Biochemist: This site on a PadR-family transcription regulator domain from Bacteroidota mixes oily helical side chains with charged ones. How does a binder cover the first kind while accommodating the second?

The target sequence: MDVNNVKSQMRKGMLEYCIMLLLHKEPAYASDIIQKLKEAKLIVVEGTLYPLLTRLKNDDLLSYEWIESTQGPPRKYYKLTPKGEVFLGELEVSWRELNETVNHIANY

The starting minibinder, 65 residues long: MTMEEIRERVARFSPRQRRIFLSVAYPFFVVQLRYAERSGRLSRREAEEQLDEYLRMHAEAERED

Backbone model:
Amino acid sequence: MDVNNVKSQMRKGMLEYCIMLLLHKEPAYASDIIQKLKEAKLIVVEGTLYPLLTRLKNDDLLSYEWIESTQGPPRKYYKLTPKGEVFLGELEVSWRELNETVNHIANY
Amino acid sequence: MTMEEIRERVARFSPRQRRIFLSVAYPFFVVQLRYAERSGRLSRREAEEQLDEYLRMHAEAERED
């Protein structure tokens, strides 16, 4: 087992969760997602972000529509799908339970 | 969260959903295993076996896309 590869793949999964959290708040362009992640101190470049968006779309966790722009080509406007909202809810329940367990242990 | 509960939760997930879930839960699962080992609820061998199973599940989900 390659420990460095496992850590890299787990970071991608965490980023996918963060992307879904952002889209749960409101739909967004990829540039908005990058900026919001940067504000949260997660630096992500387009070369890393677009494969993650593609994976999430292929699993029907997000979708997009093309939005025309007066200053360039149309841009993809991403949003969470109903399947994505359900899955995010399951992740949030699991996250909360794990946090409660760790906090309980920390207070022994 | 036990390994059994993890298996039950991921049973309905696609490989991508499974990978995302296991990635998010990993640091918490590791903390729980270390505490269980230190407290005597799990032997070192049992904790290592559960961690190995967790990582295999993640790797399998990664390979399946």

Structural biologist: The binder's second helix meets hydrophobic target residues such as M10, F87, L91 and L98, while polar binder side chains reach the target's D59, E90 and E97. All structures and outcomes here come from comparing computed interfaces, not from measurements. Each design makes one or more swaps in the parent, the best binder so far.

Biochemist: What does V24Y do in that second helix?

Structural biologist: The modelled interface deteriorates, so the start remains the parent. Valine touches the target's M14 and Y17, whereas the tyrosine design cannot be placed reliably. The ring may be too bulky, but that is an inference.

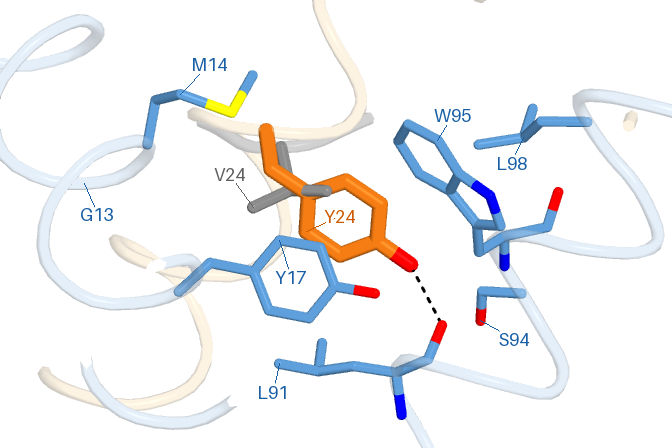
V24Y among target residues including M14, Y17 and L91, with the old side chain gray, the new one orange and the target's residues blue. Dashes in these pictures mark polar contacts in a single prediction; the text goes by what most predictions agree on, which may be fewer bonds.

Biochemist: And R16T/A25L, in the same helix?

Structural biologist: The modelled interface improves greatly, and this becomes the parent. Arginine lies against the target's R55 and D59; threonine keeps only D59, perhaps easing repulsion between positive charges. Alanine only grazes the target's L98, while leucine reaches both L98 and S94, plausibly filling a gap. Neither swap can be credited alone.

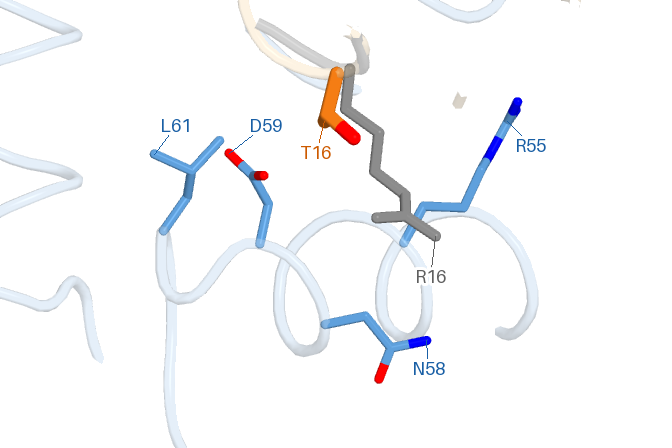
R16T beside the target's R55, N58, D59 and L61.

Biochemist: How does S23V/V31Y fare?

Structural biologist: It is predicted to be severely damaging and is dropped. Both sit in the second helix. Valine at 23 keeps serine's contacts with the target's M10 and G13 and adds M14, while position 31 meets the target's V102 either way. A branched side chain might crowd the target backbone at G13, but the contacts don't explain the loss.

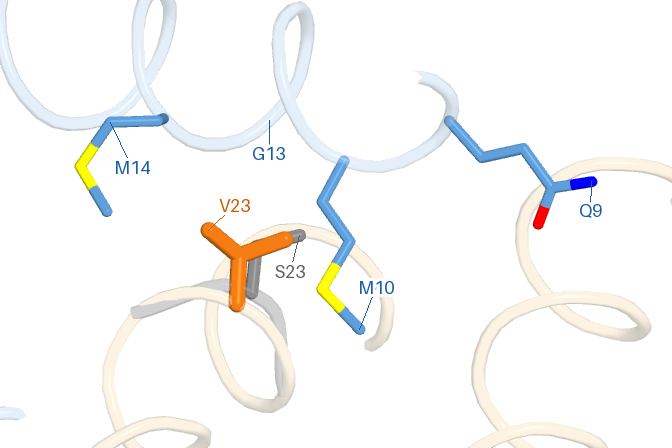
S23V with the target's Q9, M10, G13 and M14.

Biochemist: What about R9K, in the first helix?

Structural biologist: It is predicted to be tolerated, with no gain, so arginine stays. Arginine hydrogen-bonds to the target's S94 and forms a salt bridge with E97; the shorter lysine merely brushes S94. New contacts elsewhere, including binder M1 with target S94, may compensate.

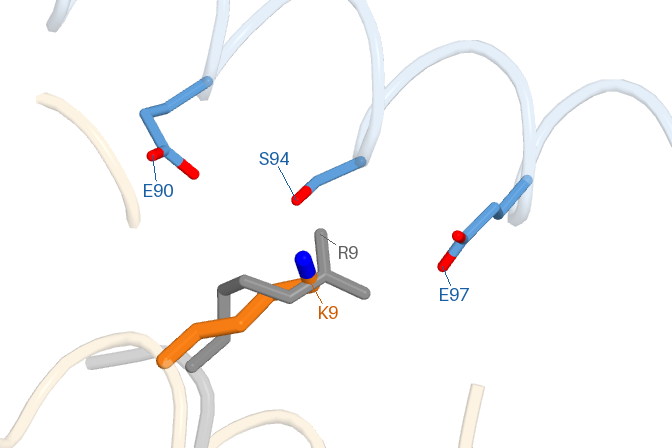
R9K near the target's E90, S94 and E97.

Biochemist: Back in the second helix, what comes of Q17H/Q32V?

Structural biologist: That design is far less likely to bind, by the model, and the parent stands. Glutamine 17 rests against the target's L61 and F87; histidine retains both, adds K83 and hydrogen-bonds to D59. Position 32 still touches the target's T101, though binder F28 loses target N99. These contacts offer no clear cause, and either swap could be responsible.

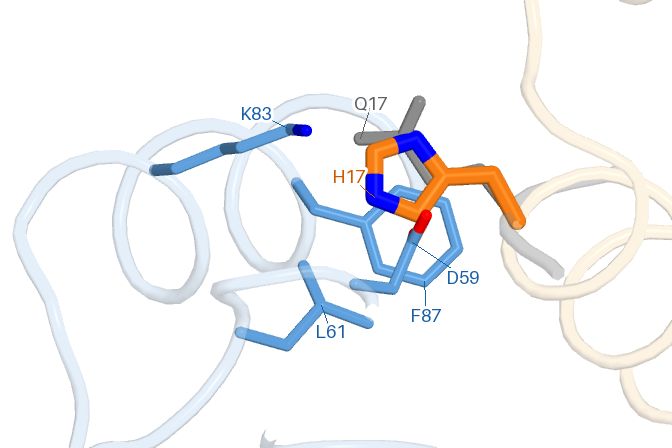
Q17H among the target's D59, L61, K83 and F87.

Biochemist: And I20L/Y26M, also on that helix?

Structural biologist: The modelled interface deteriorates sharply, so neither is kept. Isoleucine touches the target's E16, M20 and F87, and leucine loses M20. Methionine preserves tyrosine's contact with the target's M10, but binder S23 parts from target M10 and G13. Different branching at 20 might shift the helix, though the pair leaves the cause open.

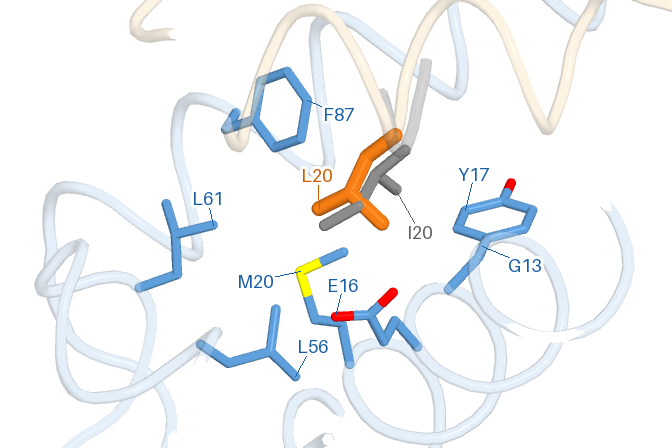
I20L with target residues including E16, M20 and F87.

Biochemist: What happens with V24S?

Structural biologist: It is predicted to be damaging, and valine stays. Both side chains touch the target's Y17, but serine offers that ring less nonpolar surface. Taken with the tyrosine design, this suggests a place for something small and hydrophobic.

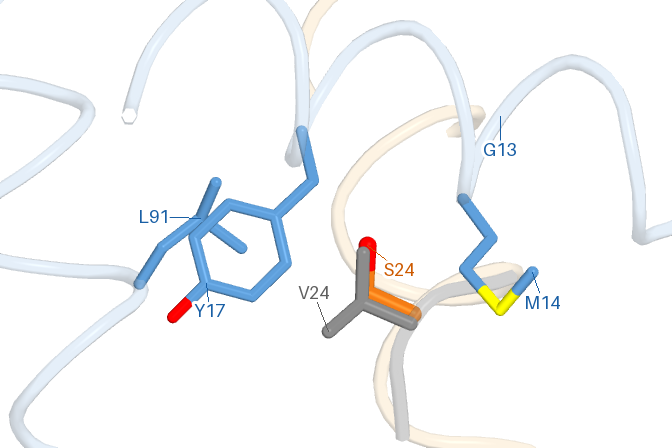
V24S beside the target's G13, M14, Y17 and L91.

Biochemist: How about R9F/Q17D?

Structural biologist: By the model, it is much less likely to bind, and it is set aside. No dependable arrangement emerges, so the new contacts are unknown. Phenylalanine cannot reproduce arginine's polar bonds to the target's S94 and E97, and aspartate would bring charge toward the target's hydrophobic L61 and F87. Either could matter.

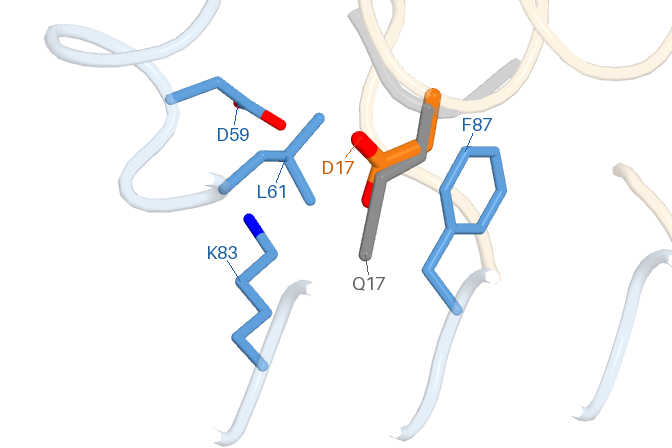
Q17D with the target's D59, L61, K83 and F87.

Biochemist: What is the effect of Y35F/D65P?

Structural biologist: The modelled interface deteriorates, leaving the parent in place. Either ring at 35, in the second helix, touches the target's I105. Proline at the binder's tail removes aspartate's salt bridge to the target's R55, although binder E62 then pairs with R55. The cost could lie in the lost charge or the lost hydroxyl.

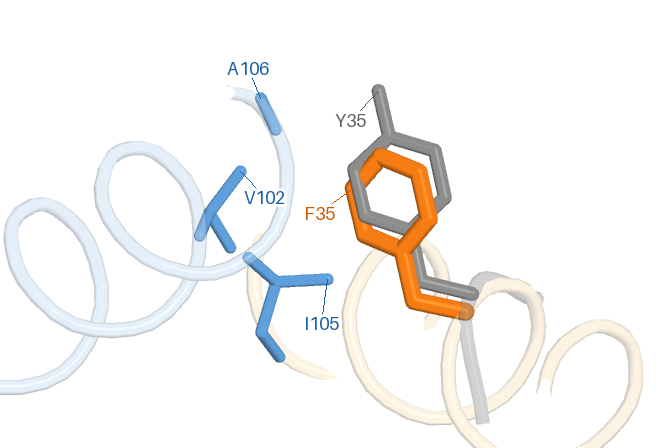
Y35F near the target's V102, I105 and A106.

Biochemist: And F28L, in the second helix?

Structural biologist: This swap is predicted to be advantageous and joins the parent. Leucine meets the same target residues as phenylalanine: W95, L98 and N99. Further along, binder Q32 gains target L98, and binder Y35 gains target V102. The smaller side chain may let this stretch settle closer.

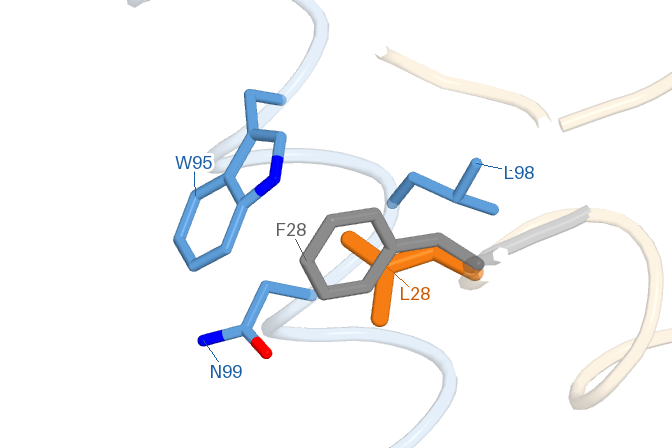
F28L against the target's W95, L98 and N99.

Biochemist: What does E62D do in the third helix?

Structural biologist: The modelled interface is essentially unchanged, and glutamate stays. Its salt bridge to the target's K12 disappears, and the shorter aspartate finds no lasting partner. That bridge therefore seems to contribute little.

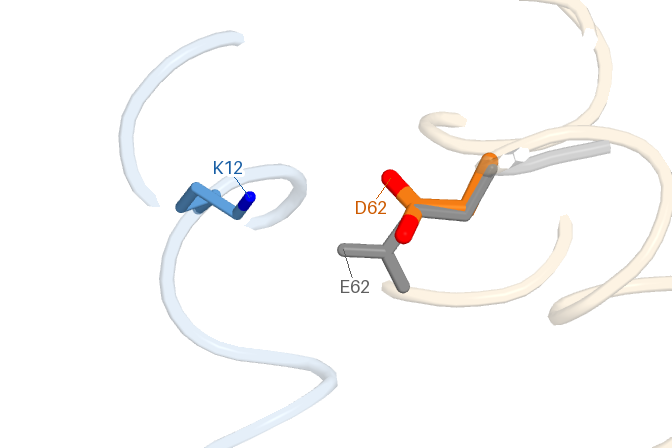
E62D and the target's K12.

Biochemist: And S14N, in the loop before the second helix?

Structural biologist: The model makes it less likely to bind, so serine is retained. Serine hydrogen-bonds to the target's D59, whereas asparagine only skims D59 and K83. The bridge from binder E62 to target K12 also goes, but that appears dispensable. More likely, the short hydroxyl has a geometry the amide cannot match.

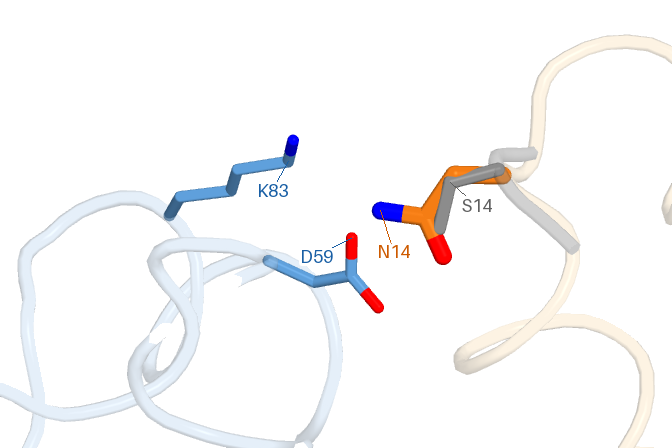
S14N beside the target's D59 and K83.

Biochemist: How does F21R fare, in the second helix?

Structural biologist: It is predicted to be highly damaging and is discarded. Phenylalanine lies against the target's F87, L91 and S94. Arginine keeps L91 and hydrogen-bonds to S94 but loses F87, while binder R9 loses its own bond to S94. Burying a charge in this largely oily patch is probably costly.

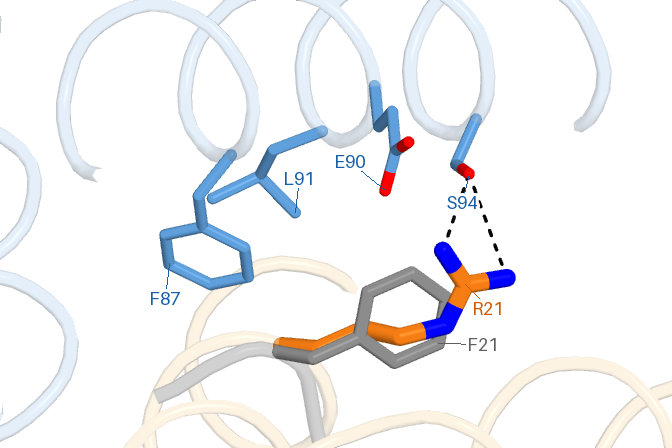
F21R among the target's F87, E90, L91 and S94.

Biochemist: And F21Y?

Structural biologist: Tyrosine is predicted to be tolerated, without displacing the parent. It preserves phenylalanine's contacts with the target's F87, L91 and S94 and adds a hydrogen bond to S94. Since arginine also makes that bond, the neutral aromatic ring appears to be what counts.

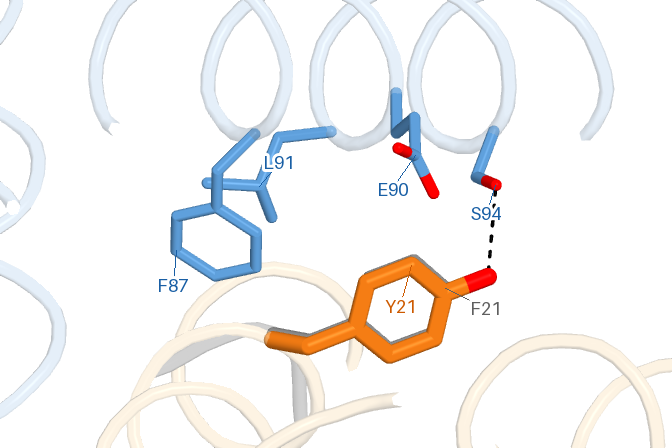
F21Y among the target's F87, E90, L91 and S94.

Biochemist: What about L28P?

Structural biologist: It is about as likely to bind as the parent, by the model, so leucine stays. Proline holds the target's W95 and L98 but gives up N99. Proline usually strains a helix, yet its compact nonpolar ring may suit a position where leucine outranks phenylalanine.

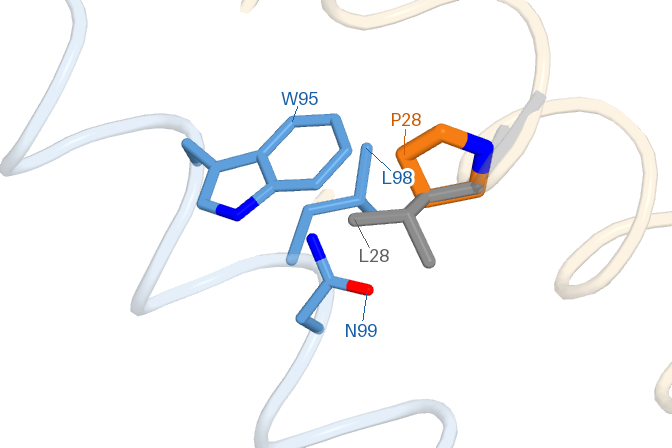
L28P against the target's W95, L98 and N99.

Biochemist: A turn further along, what comes of Q32Y?

Structural biologist: The modelled interface improves, making this the parent. Tyrosine keeps glutamine's contacts with the target's L98 and T101 and extends to I105. Binder R41 also reaches I105, and binder M1 gains a backbone hydrogen bond to T101, though binder V31 loses target V102. The ring probably covers more of this helix's nonpolar face.

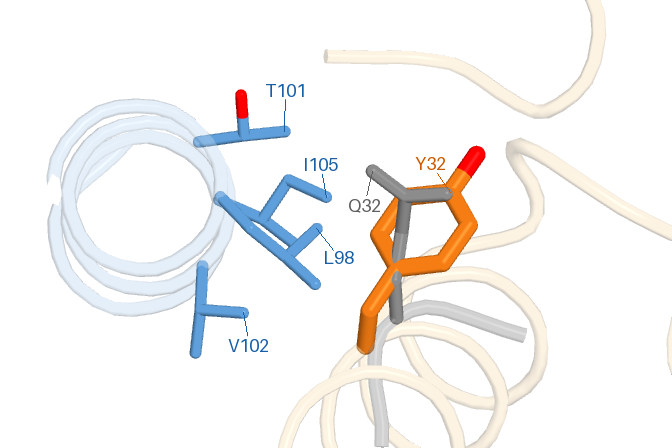
Q32Y along the target's L98, T101, V102 and I105.

Biochemist: And what does Q17Y do?

Structural biologist: It is predicted to be damaging, so glutamine remains. Tyrosine keeps the target's L61 and F87 and adds K83, but binder F13 loses target E90 and binder F21 loses target F87. The ring may displace its neighbours, offsetting its own added contact.

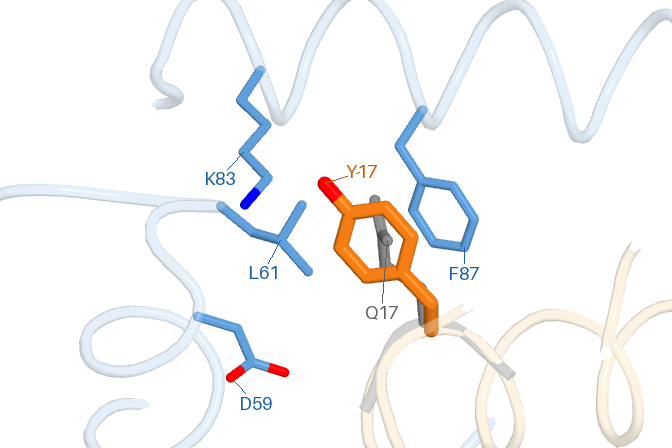
Q17Y with the target's D59, L61, K83 and F87.

Biochemist: Which design ranks highest overall?

Structural biologist: R16T/A25L/F28L/Q32Y. By the model it is far more likely to bind than the start, and its interface is confidently predicted.

Its sequence: MTMEEIRERVARFSPTQRRIFLSVLYPLFVVYLRYAERSGRLSRREAEEQLDEYLRMHAEAERED

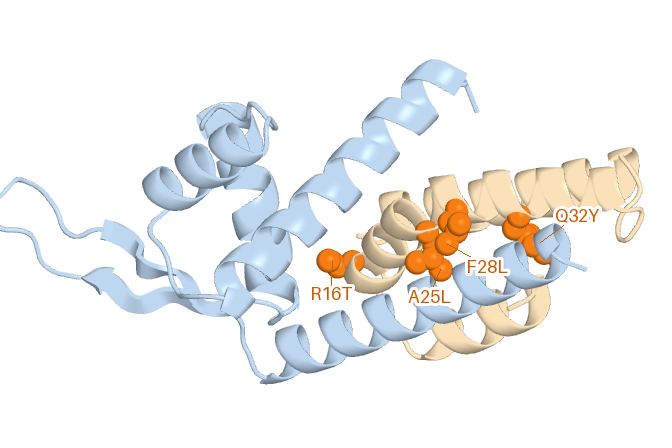
The whole complex, target pale blue and binder pale orange, with the R16T/A25L/F28L/Q32Y side chains as orange spheres.

Biochemist: So what does this target want from a binder?

Structural biologist: The predictions favor a second helix with well-sized hydrophobic side chains: an aromatic ring at binder position 21 against target F87 and L91, valine at 24 against target Y17, leucine over phenylalanine at 28 beside target W95, and tyrosine at 32 reaching target I105. Threonine at 16 and leucine at 25 are favored as a pair. Among the polar positions, they favor serine at 14 for target D59 and glutamine at 17, while accepting arginine or lysine at 9 and either acid at 62.

They disfavor arginine at binder position 21, tyrosine or serine at 24, tyrosine at 17 and asparagine at 14. Keeping binder I20, S23, Y35 and D65 also looks prudent, though that rests only on paired swaps.